# Minibinder design against a Gilvimarinus UxaA family hydrolase

Target, a UxaA family hydrolase from Gilvimarinus: MTSLAGPLQLLLLHPADNVLISVQNLCAGTKVEVEGLCYQMVEPIPVGYKVARFDLSVGTKIMRYGVPIGSLFHPVKAGGLVHLHNLQSDYLASHTRQSVIQQNPYRSNSGE

Starting binder: SEMERMARQAEELESQLSDEQREILQPGYKRLVKRAKKAGEGSSSMILRYYLILLRTLLSPEQ

Predicted starting complex, target first:
């Protein structure tokens, strides 16, 4: 009756990521294989949300699309949701690159 | 058709991407296509459905 959208359920967007992205709504208990590793969803995962790729500790920098987006303030087990309840989001961290480039009020003529 | 509707949604979302977001999307899109084909879901409609999810995820700062 209900056919789940194809066998793709979680996607690793970049090899350096420590989260996977859900491409479907996943029920708690759903078992998913990603690149040879098996995960069991420990809670419901909405489509488009982050799922821990490994057991991750407090302070771990979360990588998505190959870029850091924040740090955990609660631990999470592989297969657990990574979201606002455990992640200090830092998606606007591109300001950090801008801060490094901009050294003075306008532009550093001595900077290069 | 459903394909046409999804294509319009994708265009709308793509118009919202910054230049930086467009750059980081490309490697993820390549992985999506590769994984979908390996899973037997390499049809245009399946790829587009997954692509919409990637776009929405990239545009959401909490996702």
């Amino acid at each position: 009756m209900t056919s789940l959208a194809g066998p793709l359920q979680l996607l690793l967007l970049h090899p350096a990521d420590n989260v996977l992205i859900s491409v479907q709504n996943l029920c708690a208990g759903t078992k998913v294989e990603v690149e040879g590793l098996c995960y069991q969803m420990v809670e419901p995962i909405p489509v488009g949300y982050k799922v821990a790729r490994f057991d991750l500790s407090v302070g771990t920098k979360i990588m998505r699309y190959g870029v850091p987006i924040g740090s955990l303030f609660h631990p999470v087990k592989a297969g657990g949701l990574v979201h606002l309840h455990n992640l200090q989001s830092d998606y606007l961290a591109s300001h950090t690159r801008q801060s490094v480039i901009q050294q003075n009020p306008y532009r550093s003529n001595s900077g290069e | 058709s459903e394909m046409e509707r999804m294509a319009r949604q994708a265009e709308e979302l793509e118009s919202q991407l910054s230049d930086e977001q467009r750059e980081i999307l490309q490697p993820g899109y390549k992985r999506l296509v590769k994984r979908a084909k390996k899973a037997g879901e390499g049809s245009s409609s399946m790829i587009l459905r997954y692509y919409l999810i990637l776009l929405r995820t990239l545009l959401s700062p909490e996702q």

All structures and binding outcomes here come from computational prediction, not from measurement.

## The binder's tail and the target's leucine-rich loop

I53L+E62Y is predicted to bind far worse than the starting design. Binder I53, on helix 3, rests against target V23 and V47, while E62 in the tail touches target L84 and hydrogen-bonds through its backbone to H83. The variant cannot be placed reliably on the target. Either the altered branching at 53 or the large ring at 62 could be responsible.

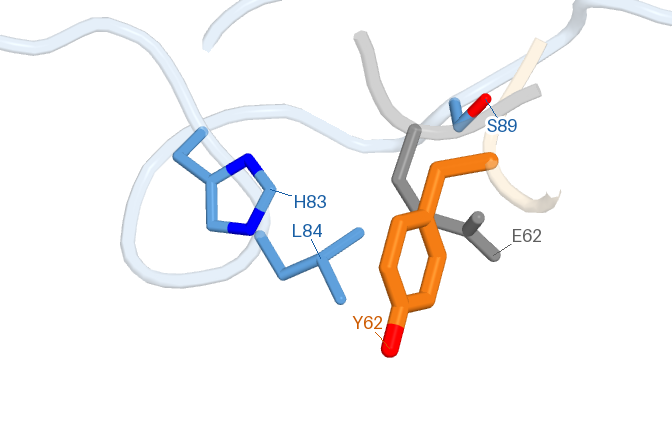
E62Y near target H83, L84 and S89, overlaid on the earlier pose, with the old side chain gray, the new one orange and target residues blue. These views use one predicted model apiece and draw its polar contacts as dashes; the text follows the consensus of the predictions, so the two can differ.

L32Y+Y50I is strongly disfavored by the calculation and yields no dependable complex. Binder L32, on helix 2, lies against target L11, and Y50, on helix 3, covers target L8 and V23. Moving the aromatic ring from one helix to the other may crowd the first site while leaving the second underfilled.

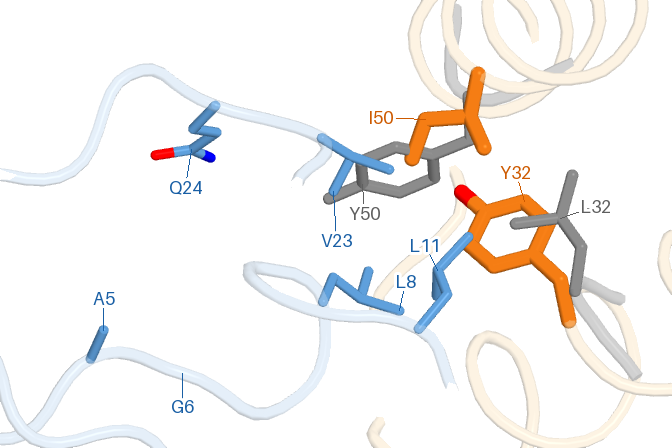
Y50I and L32Y beside target L8, L11, V23 and Q24.

With Q21G+R31M+E41A, predicted binding is sharply reduced. Binder Q21, on helix 2, has no lasting contact, but R31 on the same helix lies along target L12 and L13, hydrogen-bonds to the L12 backbone and forms a salt bridge with target E35. Binder E41, in the loop that follows, touches target P7 and hydrogen-bonds to the L8 backbone. Methionine and alanine cannot make those side-chain bonds, and glycine may loosen the helix, but with no trustworthy structure the causes stay entangled.

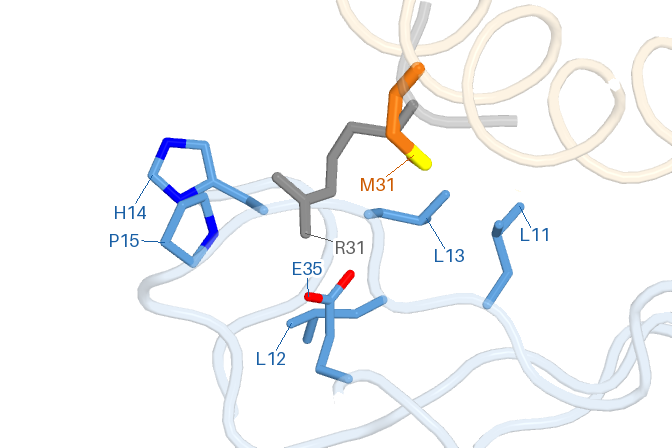
R31M beside target L11 through P15 and E35.

R35K+A36L+L54V underperforms heavily in silico, and its placement is uncertain. On binder helix 2, R35 leans on target L11 and A36 only grazes L8. On helix 3, L54 reaches target L11 and L13 and hydrogen-bonds through its backbone to Y65. Valine may be too short for that reach, or leucine too large at 36.

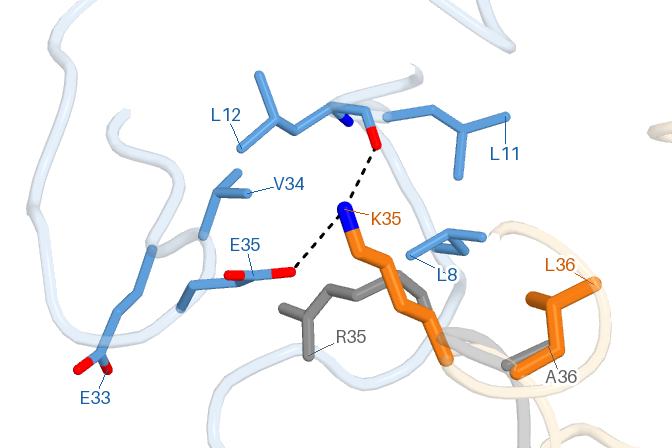
R35K and A36L near target L8, L11, L12 and E35.

For I24R+P61D, the modelled interaction gets much weaker and no clear binding arrangement emerges. Binder I24, on helix 2, sits against target Y65, whereas P61 in the tail merely brushes target S89. Both become charged, and the loss of a compact hydrophobic partner for Y65 is a plausible cost.

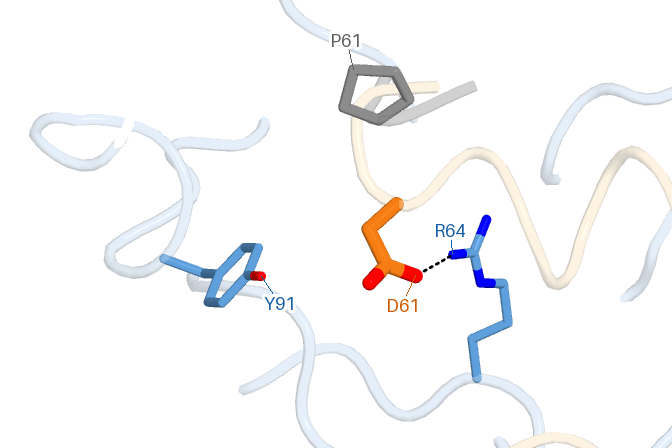
P61D near target R64 and Y91.

R31H+L32T+Q63Y is predicted to bind worse. Binder H31 keeps the hydrogen bond to the target L12 backbone, but trades the E35 salt bridge for a hydrogen bond and no longer lies along L12 and L13. T32 still touches target L11. At the binder's tip, Q63 rests on target Y49 and makes backbone hydrogen bonds to K50 and R64, whereas Y63 only skims those last two. Binder L54 shifts from target L11 toward Y65, and T57 settles against R64, which apparently does not make up for the losses.

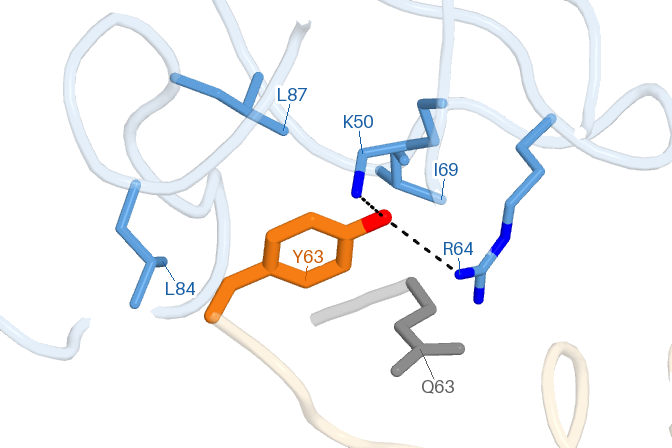
Q63Y near target K50, R64, I69, L84 and L87, with the old binder overlaid on the new pose.

## Helix 2 and the loops around target L8 to P15

The calculation strongly disfavors R31K+M46F+P61A, which has no reliable bound structure. Lysine keeps the charge at binder position 31 but offers fewer hydrogen-bonding options than arginine. Binder M46, on helix 3, does not regularly meet the target and P61 hardly does, so any harm from those mutations may be indirect.

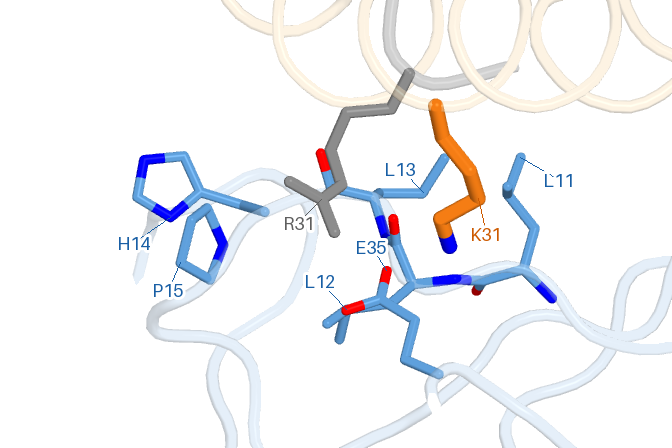
R31K beside target L11 through P15 and E35, overlaid on the earlier pose.

R31K+L58V also falls far short in silico, again without a credible complex. Binder L58, at the end of helix 3, lies against target Y65, and a shorter valine may not reach it. Since R31K recurs, positive charge at 31 is evidently no guarantee, although the lysine is not tested alone.

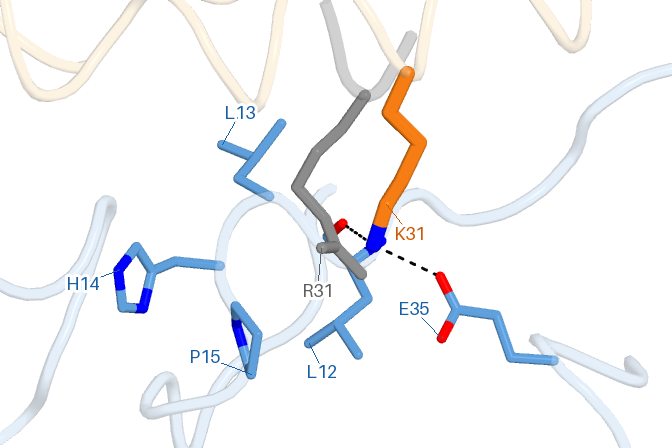
R31K with target L12, L13, H14, P15 and E35.

Predicted binding drops steeply with Q21S+R31P+A36K, leaving the variant's position unresolved. All three mutations lie on binder helix 2. Proline removes arginine's bonds to target L12 and E35 and probably distorts the helix, while K36 brings a charge near the nonpolar target L8.

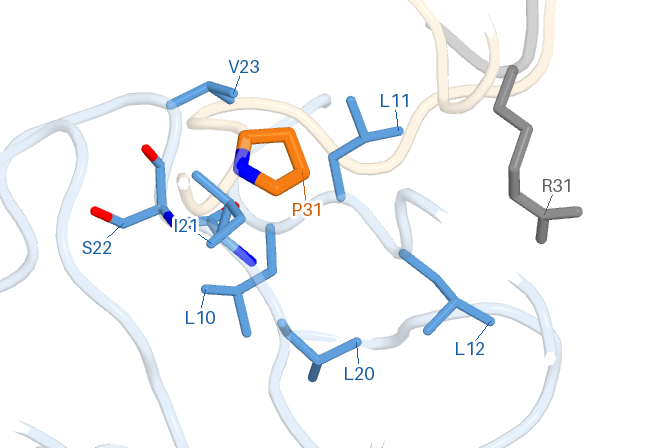
R31P with target L10 to L12 and L20 to V23, overlaid on the earlier pose.

E41S+P61E is predicted to bind much worse, and no convincing structure results. Binder P61 contributes little direct contact, so suspicion falls on E41: serine may be too short to touch target P7 and reach the L8 backbone. A more flexible, more acidic tail could also contribute.

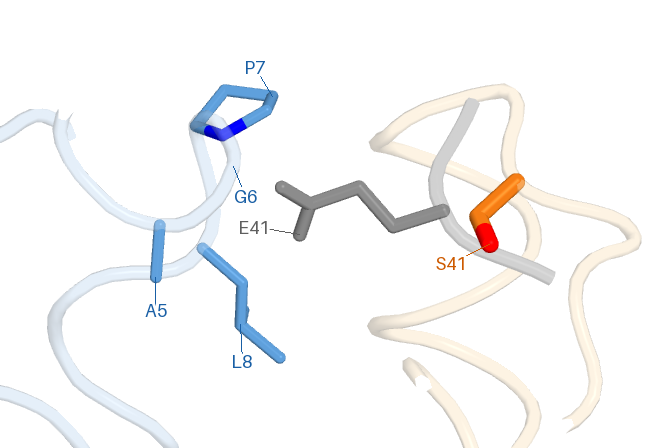
E41S near target A5, G6, P7 and L8, overlaid on the earlier pose.

With L25V+L32M, the modelled interaction gets stronger. On binder helix 2, L25 only grazes target Y65, while the smaller V25 sits firmly against it. M32 retains leucine's contact with target L11. Elsewhere, binder R35 gains a hydrogen bond to the target L10 backbone, T57 closes on R64, and L54 leaves L11. A compact valine and a flexible methionine may let the helix seat more closely, though their shares cannot be separated. This variant becomes the working design.

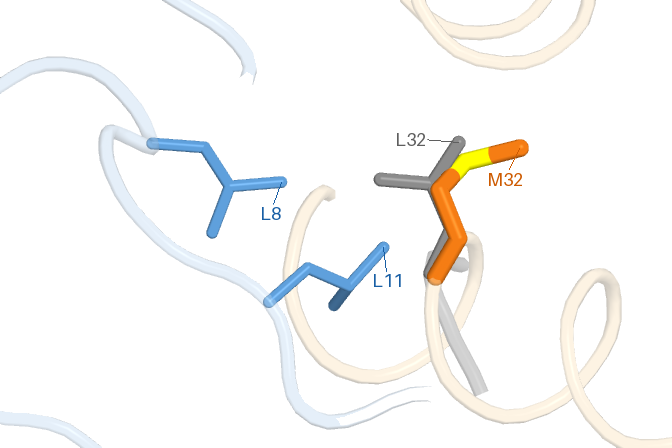
L32M beside target L8 and L11.

R31M+R35Q+T57V outperforms the working design in silico. Binder M31 gives up the salt bridge to target E35 and the hydrogen bond to the L12 backbone, but extends its nonpolar contact from L12 and L13 to P15. Q35 releases target L8 and L10, lies against L11 and L12, and takes over the bond to the L12 backbone. On helix 3, V57 loses threonine's backbone hydrogen bond to target R64, stays against I21 and R64, and adds G48.

The patch appears to suit nonpolar side chains as long as the L12 backbone keeps a partner. That could explain why R31M fares differently here than in Q21G+R31M+E41A, although the other mutations differ too. All three mutations are carried into the working design.

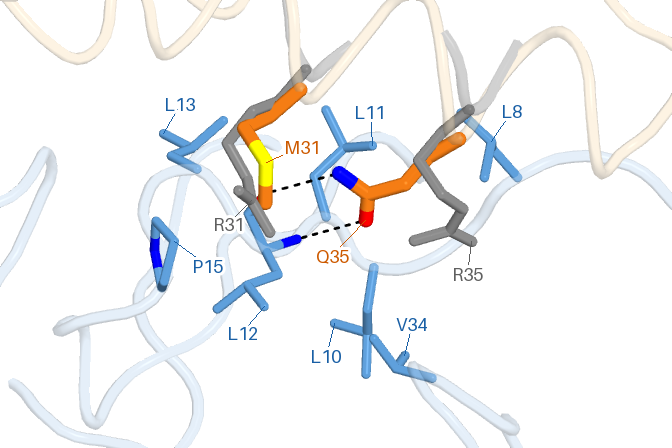
R35Q and R31M against target L8, L10 to L13, P15 and V34.

## The surface around target Y65

L58W+P61V is heavily disfavored by the calculation. Binder W58 keeps leucine's contact with target Y65 and also reaches V67, while V61 loses proline's faint contact with target Y91, L92 and H95. These small differences do not account for so large a drop, though tryptophan's bulk or the loss of proline's rigidity might.

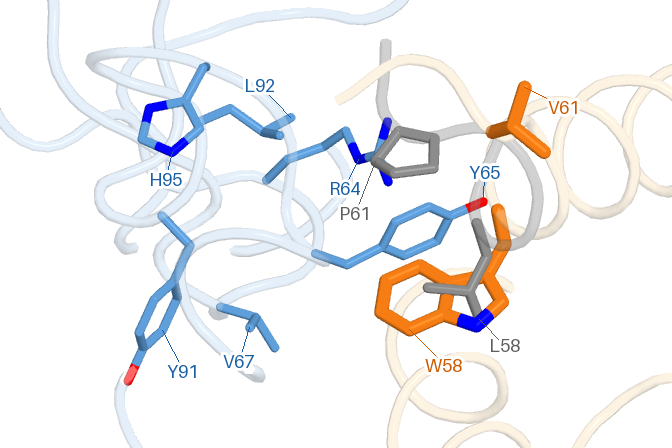
L58W and P61V near target R64, Y65, V67, Y91, L92 and H95.

E12R+I24L is predicted to bind far worse than the working design. Binder position 12, on helix 1, stays clear of the target with either residue. L24 touches target Y65 and V67 as isoleucine does, and adds a backbone hydrogen bond to Y65. Binder V25 also gains a backbone bond to Y65, and V57 and S60 gain them to R64, while L54 loses its bond to Y65 and V57 leaves G48. The rearrangement suggests a shifted fit, which the new hydrogen bonds do not rescue.

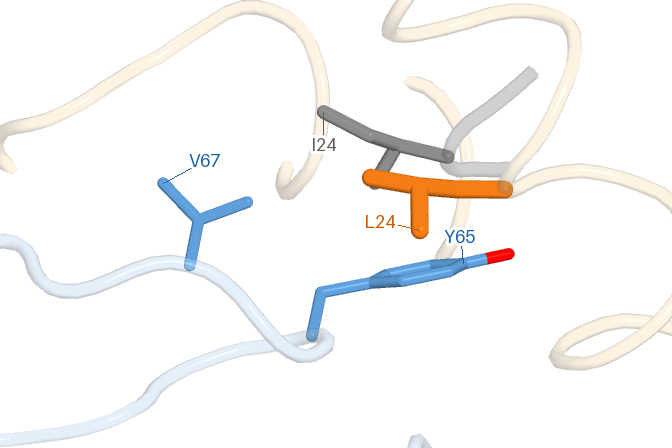
I24L beside target Y65 and V67.

Predicted binding is essentially unchanged by E12R+Q16M+S60N, and the working design stays as it is. Binder positions 12 and 16, on helix 1, and 60, in the tail, make no persistent target contact before or after. Because E12R is tolerated here, I24L is the likelier cause of the preceding loss, even though it only changes the branching of the side chain.

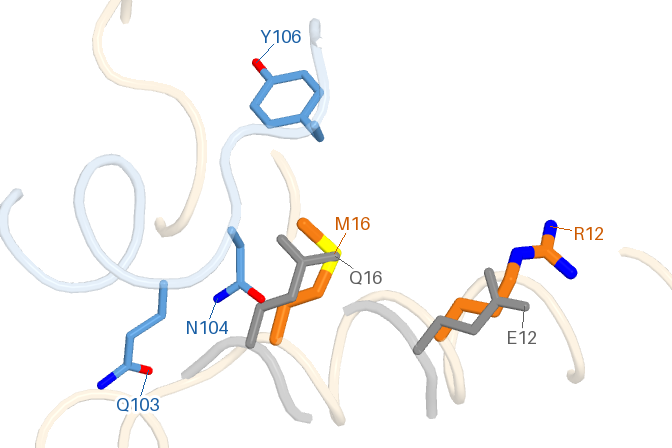
Q16M and E12R with target Q103, N104 and Y106.

P27G+G28A performs about the same in silico and is not adopted. On binder helix 2, position 27 only skims target L13 as either proline or glycine. The methyl group of A28 turns glycine's slight contact with target L13 and Y65 into a closer one. Binder V57 also meets Y65, but I24 loses V67, so gains and losses may cancel.

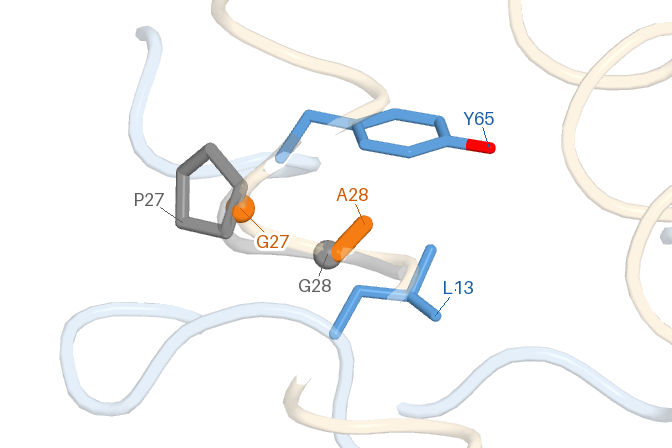
G28A and P27G beside target L13 and Y65.

## The target backbone at L8 and L12

Q35W+E41V makes the modelled interaction much weaker, with no reliable placement on the target. Binder Q35 and E41 hydrogen-bond to the target backbone at L12 and L8 respectively, and also touch nearby side chains. Valine cannot replace glutamate's bond, and a rigid tryptophan is unlikely to reproduce glutamine's. Although this target loop is rich in leucine, its backbone appears to need polar partners.

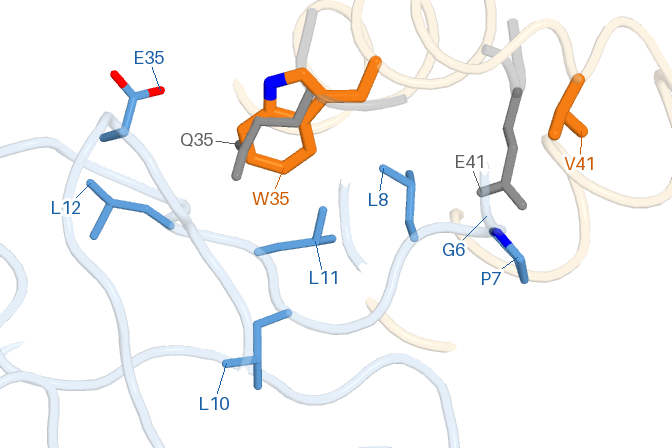
Q35W and E41V near target G6 to L8, L10 to L12 and E35.

V25F+Q35H+L54F underperforms by a wide margin in silico and gives no settled complex. Binder V25 and L54 both lie against target Y65, with L54 also touching L13, so two phenylalanines may overfill that space. Histidine at 35 can hydrogen-bond, but may lack glutamine's reach toward the target L12 backbone.

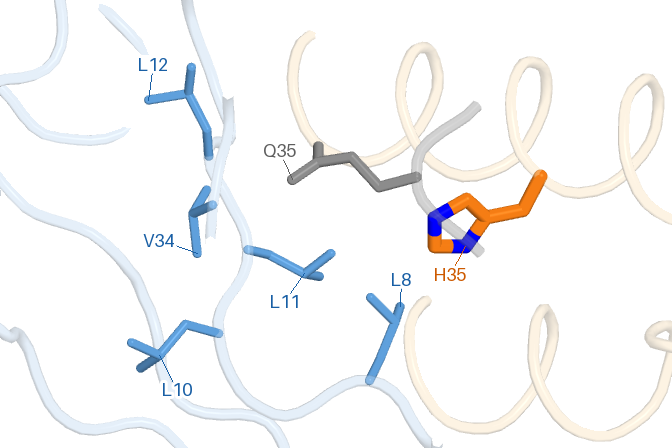
Q35H near target L8, L10 to L12 and V34, overlaid on the earlier pose.

With M31K+P61Y, predicted binding is greatly reduced. Binder K31 restores a salt bridge to target E35 and stays against L12 and L13, but loses P15. Y61 just brushes target R64 and Y91, much as proline brushes Y91, L92 and H95. Binder I53 loses target V47, while V57 gains a backbone hydrogen bond to R64. The salt bridge apparently does not offset the lost nonpolar contacts, though the tail mutation may share responsibility.

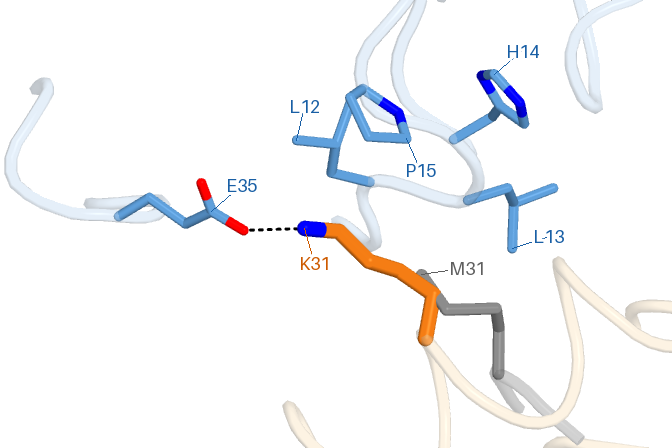
M31K beside target L12, L13, H14, P15 and E35.

## The resulting interface

The best design overall carries L25V+R31M+L32M+R35Q+T57V. It is predicted to bind far better than the starting design, and its interface is modelled with confidence.

Final binder: SEMERMARQAEELESQLSDEQREIVQPGYKMMVKQAKKAGEGSSSMILRYYLILLRVLLSPEQ

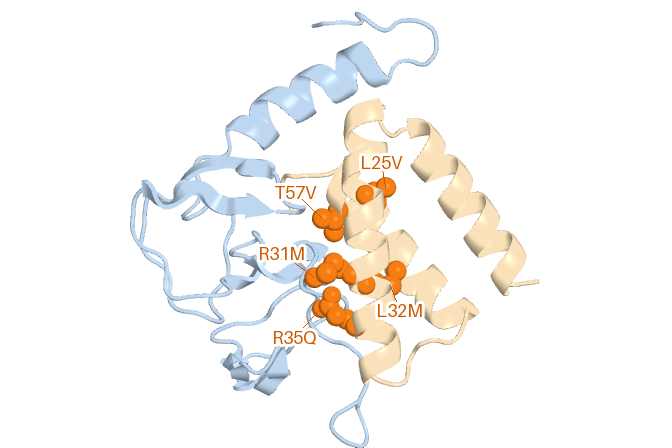
The whole final complex, with the target pale blue, the binder pale orange and side chains that differ from the start as orange spheres.

The predictions favor a largely nonpolar face built from binder helices 2 and 3. Against the target's leucine-rich loop, they favor flexible hydrophobic side chains: M31 on target L12, L13 and P15, and M32 on L11. They also favor polar side chains long enough to reach that loop's backbone, with binder Q35 bonding to L12 and E41 to L8. A salt bridge to target E35 appears dispensable.

Around target Y65, the favored residues are small to medium aliphatic ones: binder I24, V25, L54 and L58. The rest of the helix 3 surface comes from Y50 on target L8 and V23, I53 on V23 and V47, and V57 on I21, G48 and R64. At the edges, binder Q21 hydrogen-bonds to target Y91, A39 touches L8, and Q63 rests on Y49 with a backbone bond to K50.

Most cautions rest on combined mutations. The predictions argue against large rings at binder positions 25, 32, 35, 54 and 58, shorter residues at 41, lysine or proline at 31, and either added charge or altered branching at 24. Every variant that replaces P61 is also disfavored, despite its slight contact. Binder positions 12, 16, 27, 28 and 60 tolerate the substitutions tried, with no predicted gain.